Q: A phenylalanine sits in a greasy loop of the target, flanked by leucines and an isoleucine, with histidines and arginines elsewhere in the site. The target is a bacterial lipid/polyisoprenoid-binding YceI-like domain-containing protein, and the binder is a 64-residue minibinder.

The target sequence is: MLALVALLLCAPPAGQLLDLRKGTLTYTVVHRLHEVRATSQQVEGRALAQPDGTVKVQVRVRVATFDSGNSNRDEHMREATHEQSHPYAEVKGTMSGVTVPLQQPLETTLHGTVELNGEKQAQDVAVKLQPAGGGVRATFAFPLSLEAFKVERPQLLFIKIDDRAVISGDLRFETAR

The starting binder is: MSEAEKEFQKTPYSFDEVLKMLAEWMNVTEKLRKALKEFYEKNAKNGRVTGKKILAHLEEFFKQ

Computed backbone of the complex, before any changes:
Amino acid sequence: MLALVALLLCAPPAGQLLDLRKGTLTYTVVHRLHEVRATSQQVEGRALAQPDGTVKVQVRVRVATFDSGNSNRDEHMREATHEQSHPYAEVKGTMSGVTVPLQQPLETTLHGTVELNGEKQAQDVAVKLQPAGGGVRATFAFPLSLEAFKVERPQLLFIKIDDRAVISGDLRFETAR
Amino acid sequence: MSEAEKEFQKTPYSFDEVLKMLAEWMNVTEKLRKALKEFYEKNAKNGRVTGKKILAHLEEFFKQ
């Protein structure tokens, strides 16, 4: 009688793993003369969605994969972030109130840590989540301070790029197989 | 303004020196090269223009 009910109440399923399948990350920096955008399509990531609505996420990108359309500029940005010693930029963090499979669009906050140039900073990121063919599409944009990551800001004509960089992304996560 | 930026603004530069500095950060298009060459023809003294005048010209060029 009660023993059969106890067997049916086995521990809830462990969290659902999702892998990043497709995505772009873009950084945007401003110089007095013009704006620079660089994009990578070689983004790596994983998310663990738990039954209580907690999602743990890790996203990283090799700095060397950013392309601004100018190779000298891209080399200057790699040098400024010490890419030889610190080849990845990374975000780790947690969202709450997220049910997977996602049934409808959701706006939430990733409470995360950004690592760039070997430096770590706490960062809250506003994230828009949308259902996407059995997975989740995440879009976001947030500012960061280059000086907070000890990035030596590159310069042109002895004028440094602005300290504020904008990081934006469009990432597609799908259930791992 | 940094001391380096102030010194740049006072310093005269040749056409080739400015092109070299620009090429480290951007694609120097034929349009930009031609515009800068015409600017030098009108404004250079002994083949040089101060950084201040170069910046003003470039700011106007890139507003378009």

What kind of evidence is there for how they interact?

A: The structures and binding effects discussed here are all computed predictions, and none is a measurement. Each new design is compared with the working design, meaning the best one so far.

Q: What happens on mutating the binder's glutamate 24 to glycine, tryptophan 25 to phenylalanine and methionine 26 to leucine?

A: Glu24 hydrogen-bonds to target His76. Trp25 hydrogen-bonds to target His34 and nestles among residues including Val36, Arg73, Pro154 and Leu156, while Met26 rests on the same His34. The modelled interaction gets weaker, so the starting design stays. Leu26 keeps the methionine's contacts, but Gly24 loses the His76 bonds and Phe25 loses the His34 bond and some packing. Either loss could contribute, as could glycine's tendency to loosen a helix.

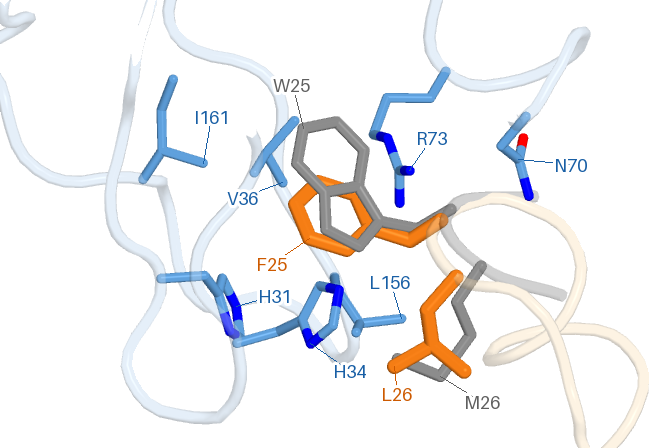
Tryptophan 25 to phenylalanine and methionine 26 to leucine, with old side chains gray, new ones orange, and target residues including His34, Arg73 and Leu156 blue. Only one of the repeated predictions is pictured each time, with dashes for its possible hydrogen bonds; the description keeps to bonds found in a majority of the models.

Q: What about leucine 55 to serine?

A: Leu55, in the binder's fourth helix, lies against target Ile159. This design is predicted to bind far worse, and it has no reliable placement on the target. A small polar serine probably cannot replace leucine's hydrophobic packing.

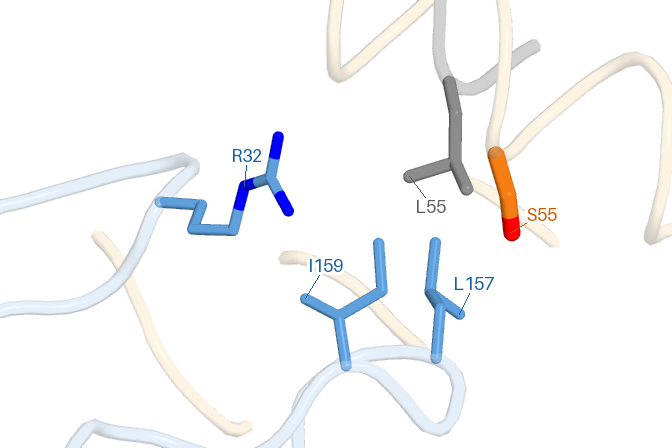
Leucine 55 to serine, with target Arg32, Leu157 and Ile159.

Q: And valine 28 to isoleucine?

A: Val28 sits in a binder loop and makes no lasting contact with the target. The mutation is predicted to be neutral and is not kept. Isoleucine makes no lasting contact either, so its extra carbon apparently has nothing to engage.

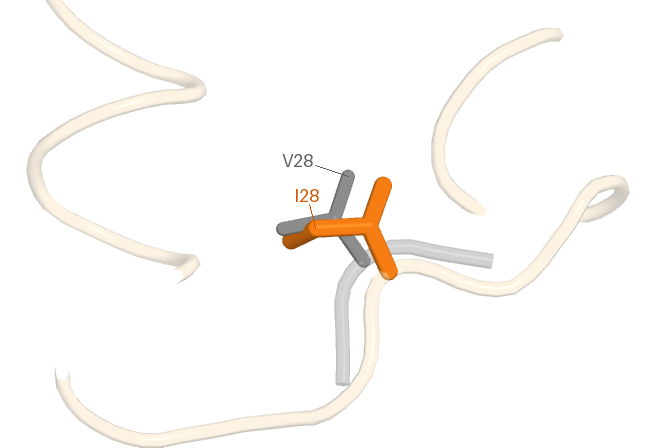
Valine 28 to isoleucine, with no target residue near enough to show.

Q: How does tyrosine 13 to tryptophan fare?

A: Tyr13, in another binder loop, only grazes target Phe158. The mutation is predicted to improve binding, and this becomes the working design. Trp13 rests against Phe158, suggesting that the larger ring reaches the target better in this setting.

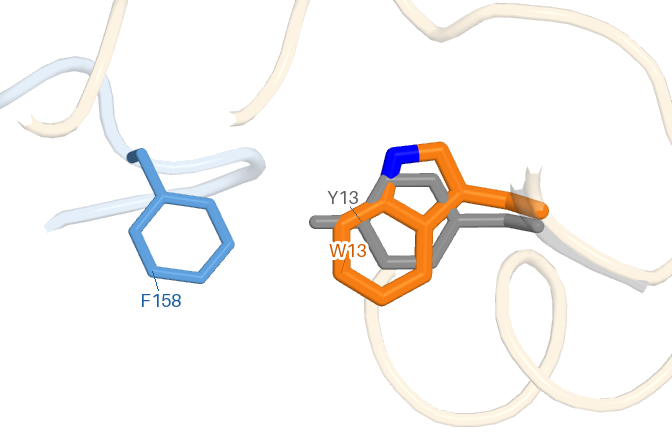
Tyrosine 13 to tryptophan, beside target Phe158.

Q: What does glutamate 24 to glutamine do?

A: Glu24, in the binder's second helix, holds target His76 through both backbone and side-chain hydrogen bonding. The glutamine version scores below the working design, so glutamate stays. Gln24 makes the same bonds, which leaves the drop unexplained by contacts. The negative charge may matter, since target Arg73 lies in this part of the site.

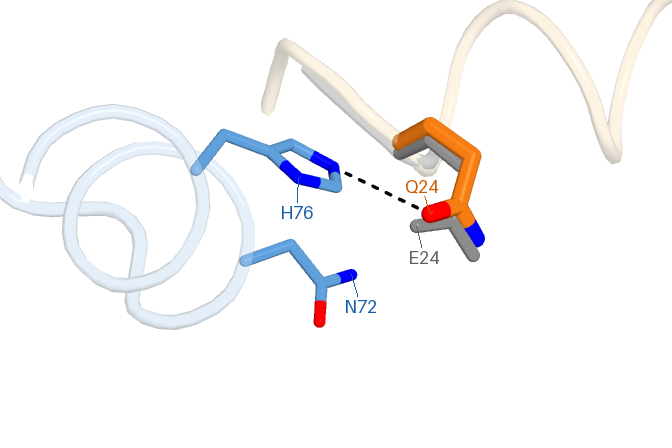
Glutamate 24 to glutamine, with target Asn72 and His76.

Q: Suppose a design combines glutamate 5 to tyrosine, glutamine 9 to arginine and methionine 26 to threonine?

A: In the binder's first helix, Glu5 forms a salt bridge with target Arg32 and touches Ile159, while Gln9 brushes that arginine. Met26 lies on target His34. The modelled interaction gets stronger, and all three mutations carry forward.

Tyr5 hydrogen-bonds to target Arg32 and covers Phe158 and Ile159. Thr26 hydrogen-bonds to target His34, while binder Trp25 leaves that histidine and gains target Val29 and Met77. Binder Ala4 also meets target Phe158. The added packing may outweigh the repulsion expected between Arg9 and target Arg32, but no single mutation can take the credit.

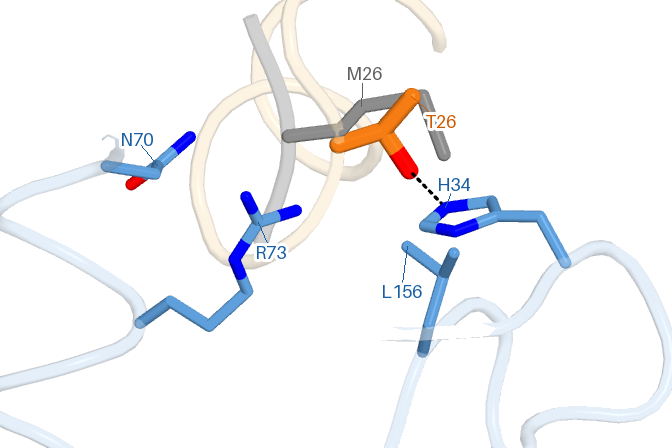
Methionine 26 to threonine, with target His34, Asn70, Arg73 and Leu156.

Q: What of leucine 22 to isoleucine, asparagine 27 to glutamine and phenylalanine 62 to leucine together?

A: Leu22 touches target Leu156, Asn27 hydrogen-bonds to target Asn70, and Phe62 lies across target Leu33 and His34. The combination is predicted to be strongly deleterious and is dropped. No dependable bound arrangement emerges. Each mutation preserves polar or nonpolar character, so shape and length probably matter at one or more of these positions.

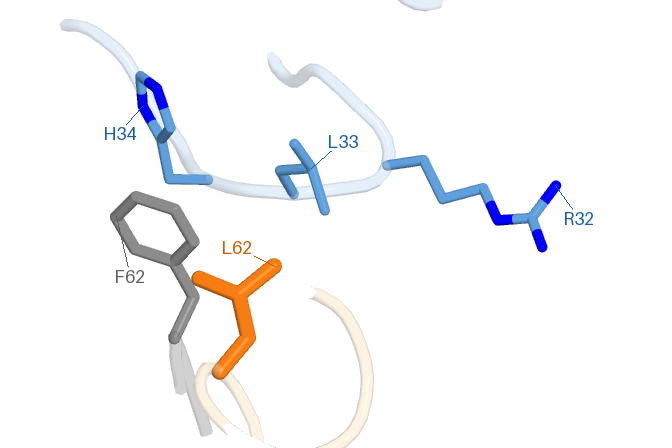
Phenylalanine 62 to leucine, overlaid on the earlier design's pose, with target Arg32, Leu33 and His34.

Q: How about phenylalanine 61 to tyrosine?

A: Phe61, in the binder's fourth helix, has no consistent partner on the target. The design scores about level with the working design, which stays. Tyr61 finds no partner either, so the added hydroxyl seems to offer the interface nothing.

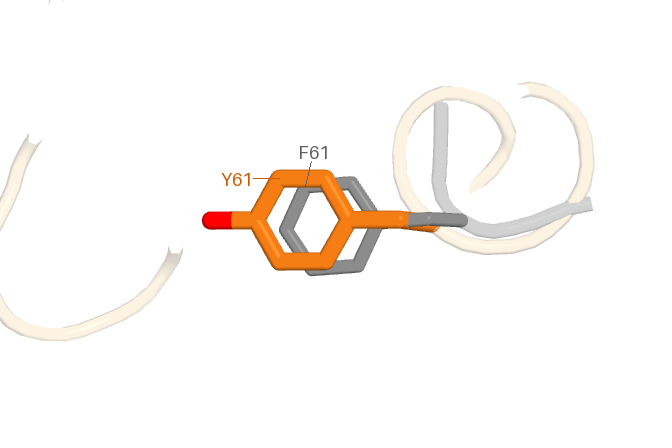
Phenylalanine 61 to tyrosine, with no target residue in drawing range.

Q: And serine 14 to threonine?

A: Ser14 is a binder loop residue that does not steadily engage the target. Predicted binding is essentially unchanged, and serine is retained. Threonine also stays off the interface, which likely explains why its methyl group is tolerated.

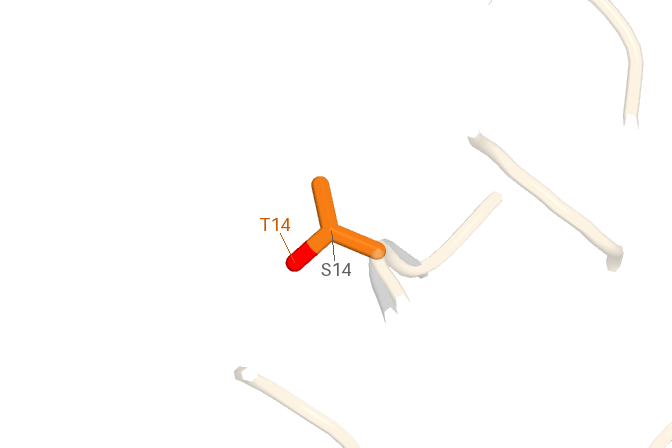
Serine 14 to threonine, with no target residue close enough to appear.

Q: What comes of leucine 58 to phenylalanine?

A: Leu58, in the binder's fourth helix, presses against target Leu33. The mutation is predicted to impair binding severely, so leucine stays. The variant cannot be placed on the target with confidence. Both side chains are hydrophobic, but a broad, rigid ring may not fit where leucine does.

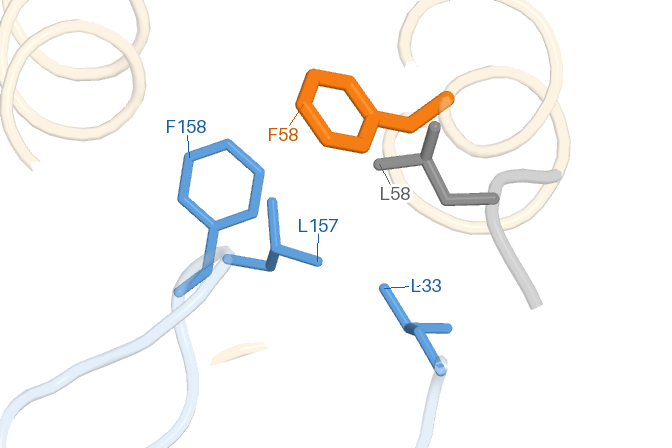
Leucine 58 to phenylalanine, with target Leu33, Leu157 and Phe158.

Q: What happens with tyrosine 5 to glutamine, glutamate 59 to tyrosine and phenylalanine 62 to leucine?

A: Tyr5 contacts target Arg32, Phe158 and Ile159. Glu59 forms a salt bridge with target Arg32 and touches Leu33, and Phe62 covers target Leu33 and His34. This design scores far below the working design and is set aside. Gln5 and Tyr59 merely skim the target, the salt bridge disappears, and Leu62 trades target Leu33 for Leu156. Binder Thr26 also loses its hold on target His34, hinting that the disturbance spreads beyond the mutated positions.

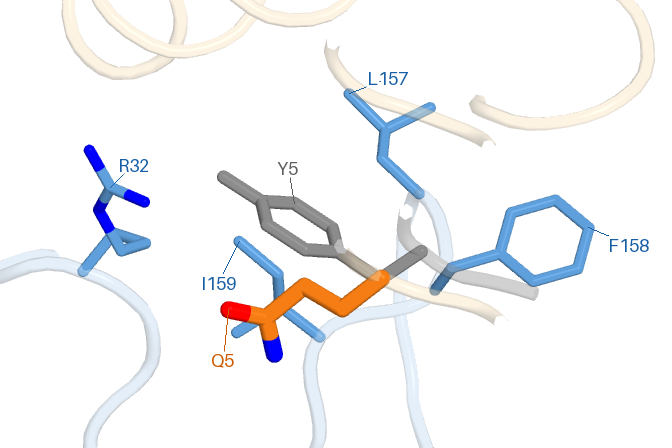
Tyrosine 5 to glutamine within the triple mutation, with target Arg32, Leu157, Phe158 and Ile159.

Q: And tyrosine 5 to glutamine alone?

A: Again, Tyr5 starts out hydrogen-bonded to target Arg32 and lying on Phe158 and Ile159. By itself the mutation is predicted to be neutral, and tyrosine remains. Gln5 keeps only the Ile159 contact, so the tyrosine's other contacts appear dispensable. The previous design's loss therefore probably involves binder position 59, position 62 or both.

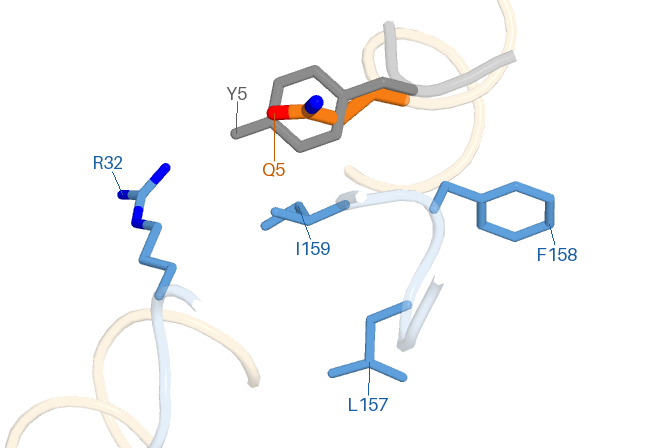
Tyrosine 5 to glutamine alone, with target Arg32, Leu157, Phe158 and Ile159.

Q: How does leucine 22 to tryptophan do?

A: Leu22, in the binder's second helix, sits against target Leu156. The modelled interaction gets much weaker, and the mutation is discarded. There is no trustworthy bound structure to inspect, but tryptophan is plausibly too bulky, crowding either the target loop or the binder's own core.

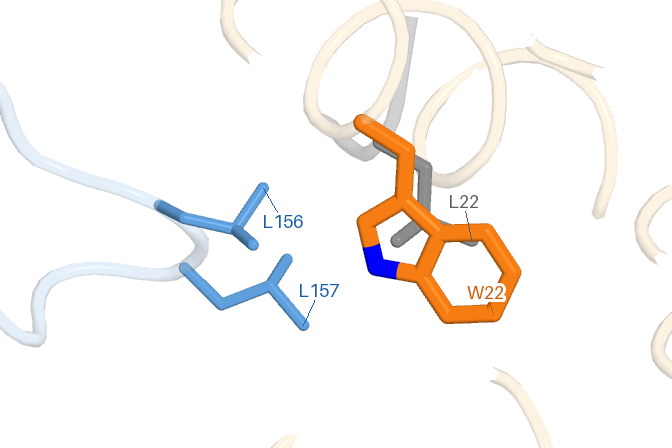
Leucine 22 to tryptophan, with target Leu156 and Leu157.

Q: What about mutating tryptophan 13 to tyrosine, the starting residue?

A: In the current working design, Trp13 only grazes target Phe158. The reversal is predicted to be beneficial and is kept. Tyr13 touches Phe158 just as lightly, so contacts do not explain the gain. Because tryptophan is favored before the mutations at binder positions 5, 9 and 26 and tyrosine after them, the preference seems to depend on the surrounding sequence.

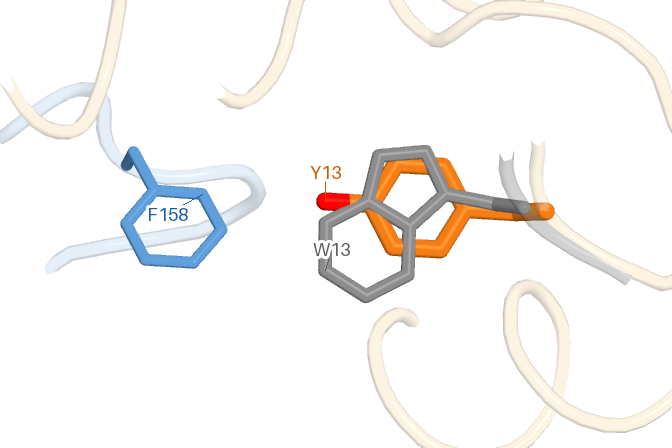
Tryptophan 13 to tyrosine, beside target Phe158.

Q: What does tryptophan 25 to phenylalanine do on its own?

A: Trp25, at the end of the binder's second helix, is surrounded by target Val29, Val36, Arg73, Met77, Pro154, Leu156 and Ile161. The design is predicted to bind far worse, so tryptophan stays. Phe25 holds on to target Arg73, Pro154 and Leu156 but loses the rest. The smaller ring probably leaves this pocket underfilled, which also fits the weaker prediction for the earlier design containing Phe25.

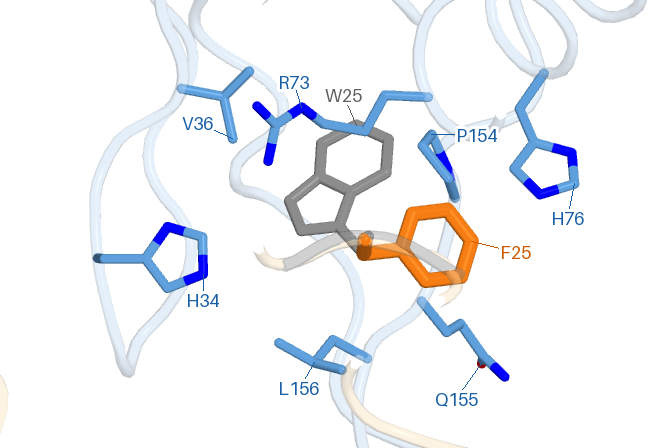
Tryptophan 25 to phenylalanine, with target residues including Val36, Arg73, Pro154 and Leu156.

Q: Which design comes out best overall?

A: It is the one carrying glutamate 5 to tyrosine, glutamine 9 to arginine and methionine 26 to threonine, with tyrosine restored at position 13. It is predicted to bind far better than the starting design, and its interface is modelled with confidence.

Its sequence is: MSEAYKEFRKTPYSFDEVLKMLAEWTNVTEKLRKALKEFYEKNAKNGRVTGKKILAHLEEFFKQ

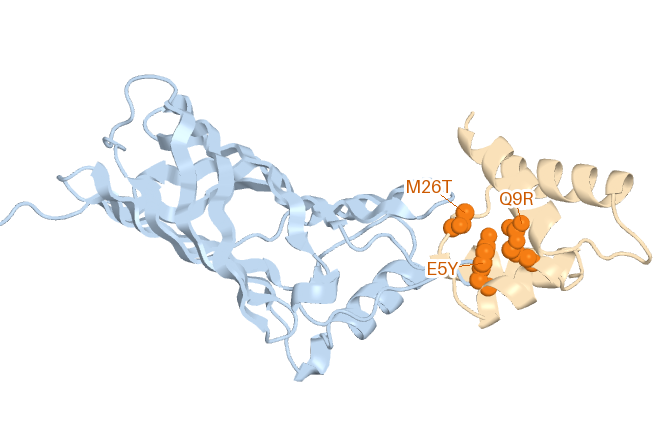
The whole final complex, with the target pale blue, the binder pale orange and side chains that differ from the start as orange spheres.

Q: So what does this target want from a binder?

A: The predictions favor a tryptophan at binder position 25 to fill the largely hydrophobic pocket, and leucines at 22, 55 and 58 to meet target Leu156, Ile159 and Leu33. Binder Phe8 and Met21 also cover the greasy loop, though neither is varied here.

Around that core, they favor glutamate at binder position 24, beside target His76. With less certainty, since these change only in groups, they favor binder Thr26 bonding to target His34, Asn27 bonding to target Asn70, Glu59 pairing with target Arg32, and Phe62 lying over target Leu33 and His34. Binder position 5 accepts tyrosine or glutamine, and the better ring at 13 depends on context.

Conservative mutations at binder positions 14, 28 and 61, away from the interface, make little predicted difference. The changes to avoid, on these predictions, are shrinking the ring at 25, removing the charge at 24, putting a small polar residue at 55, and forcing aromatic bulk into 22 or 58.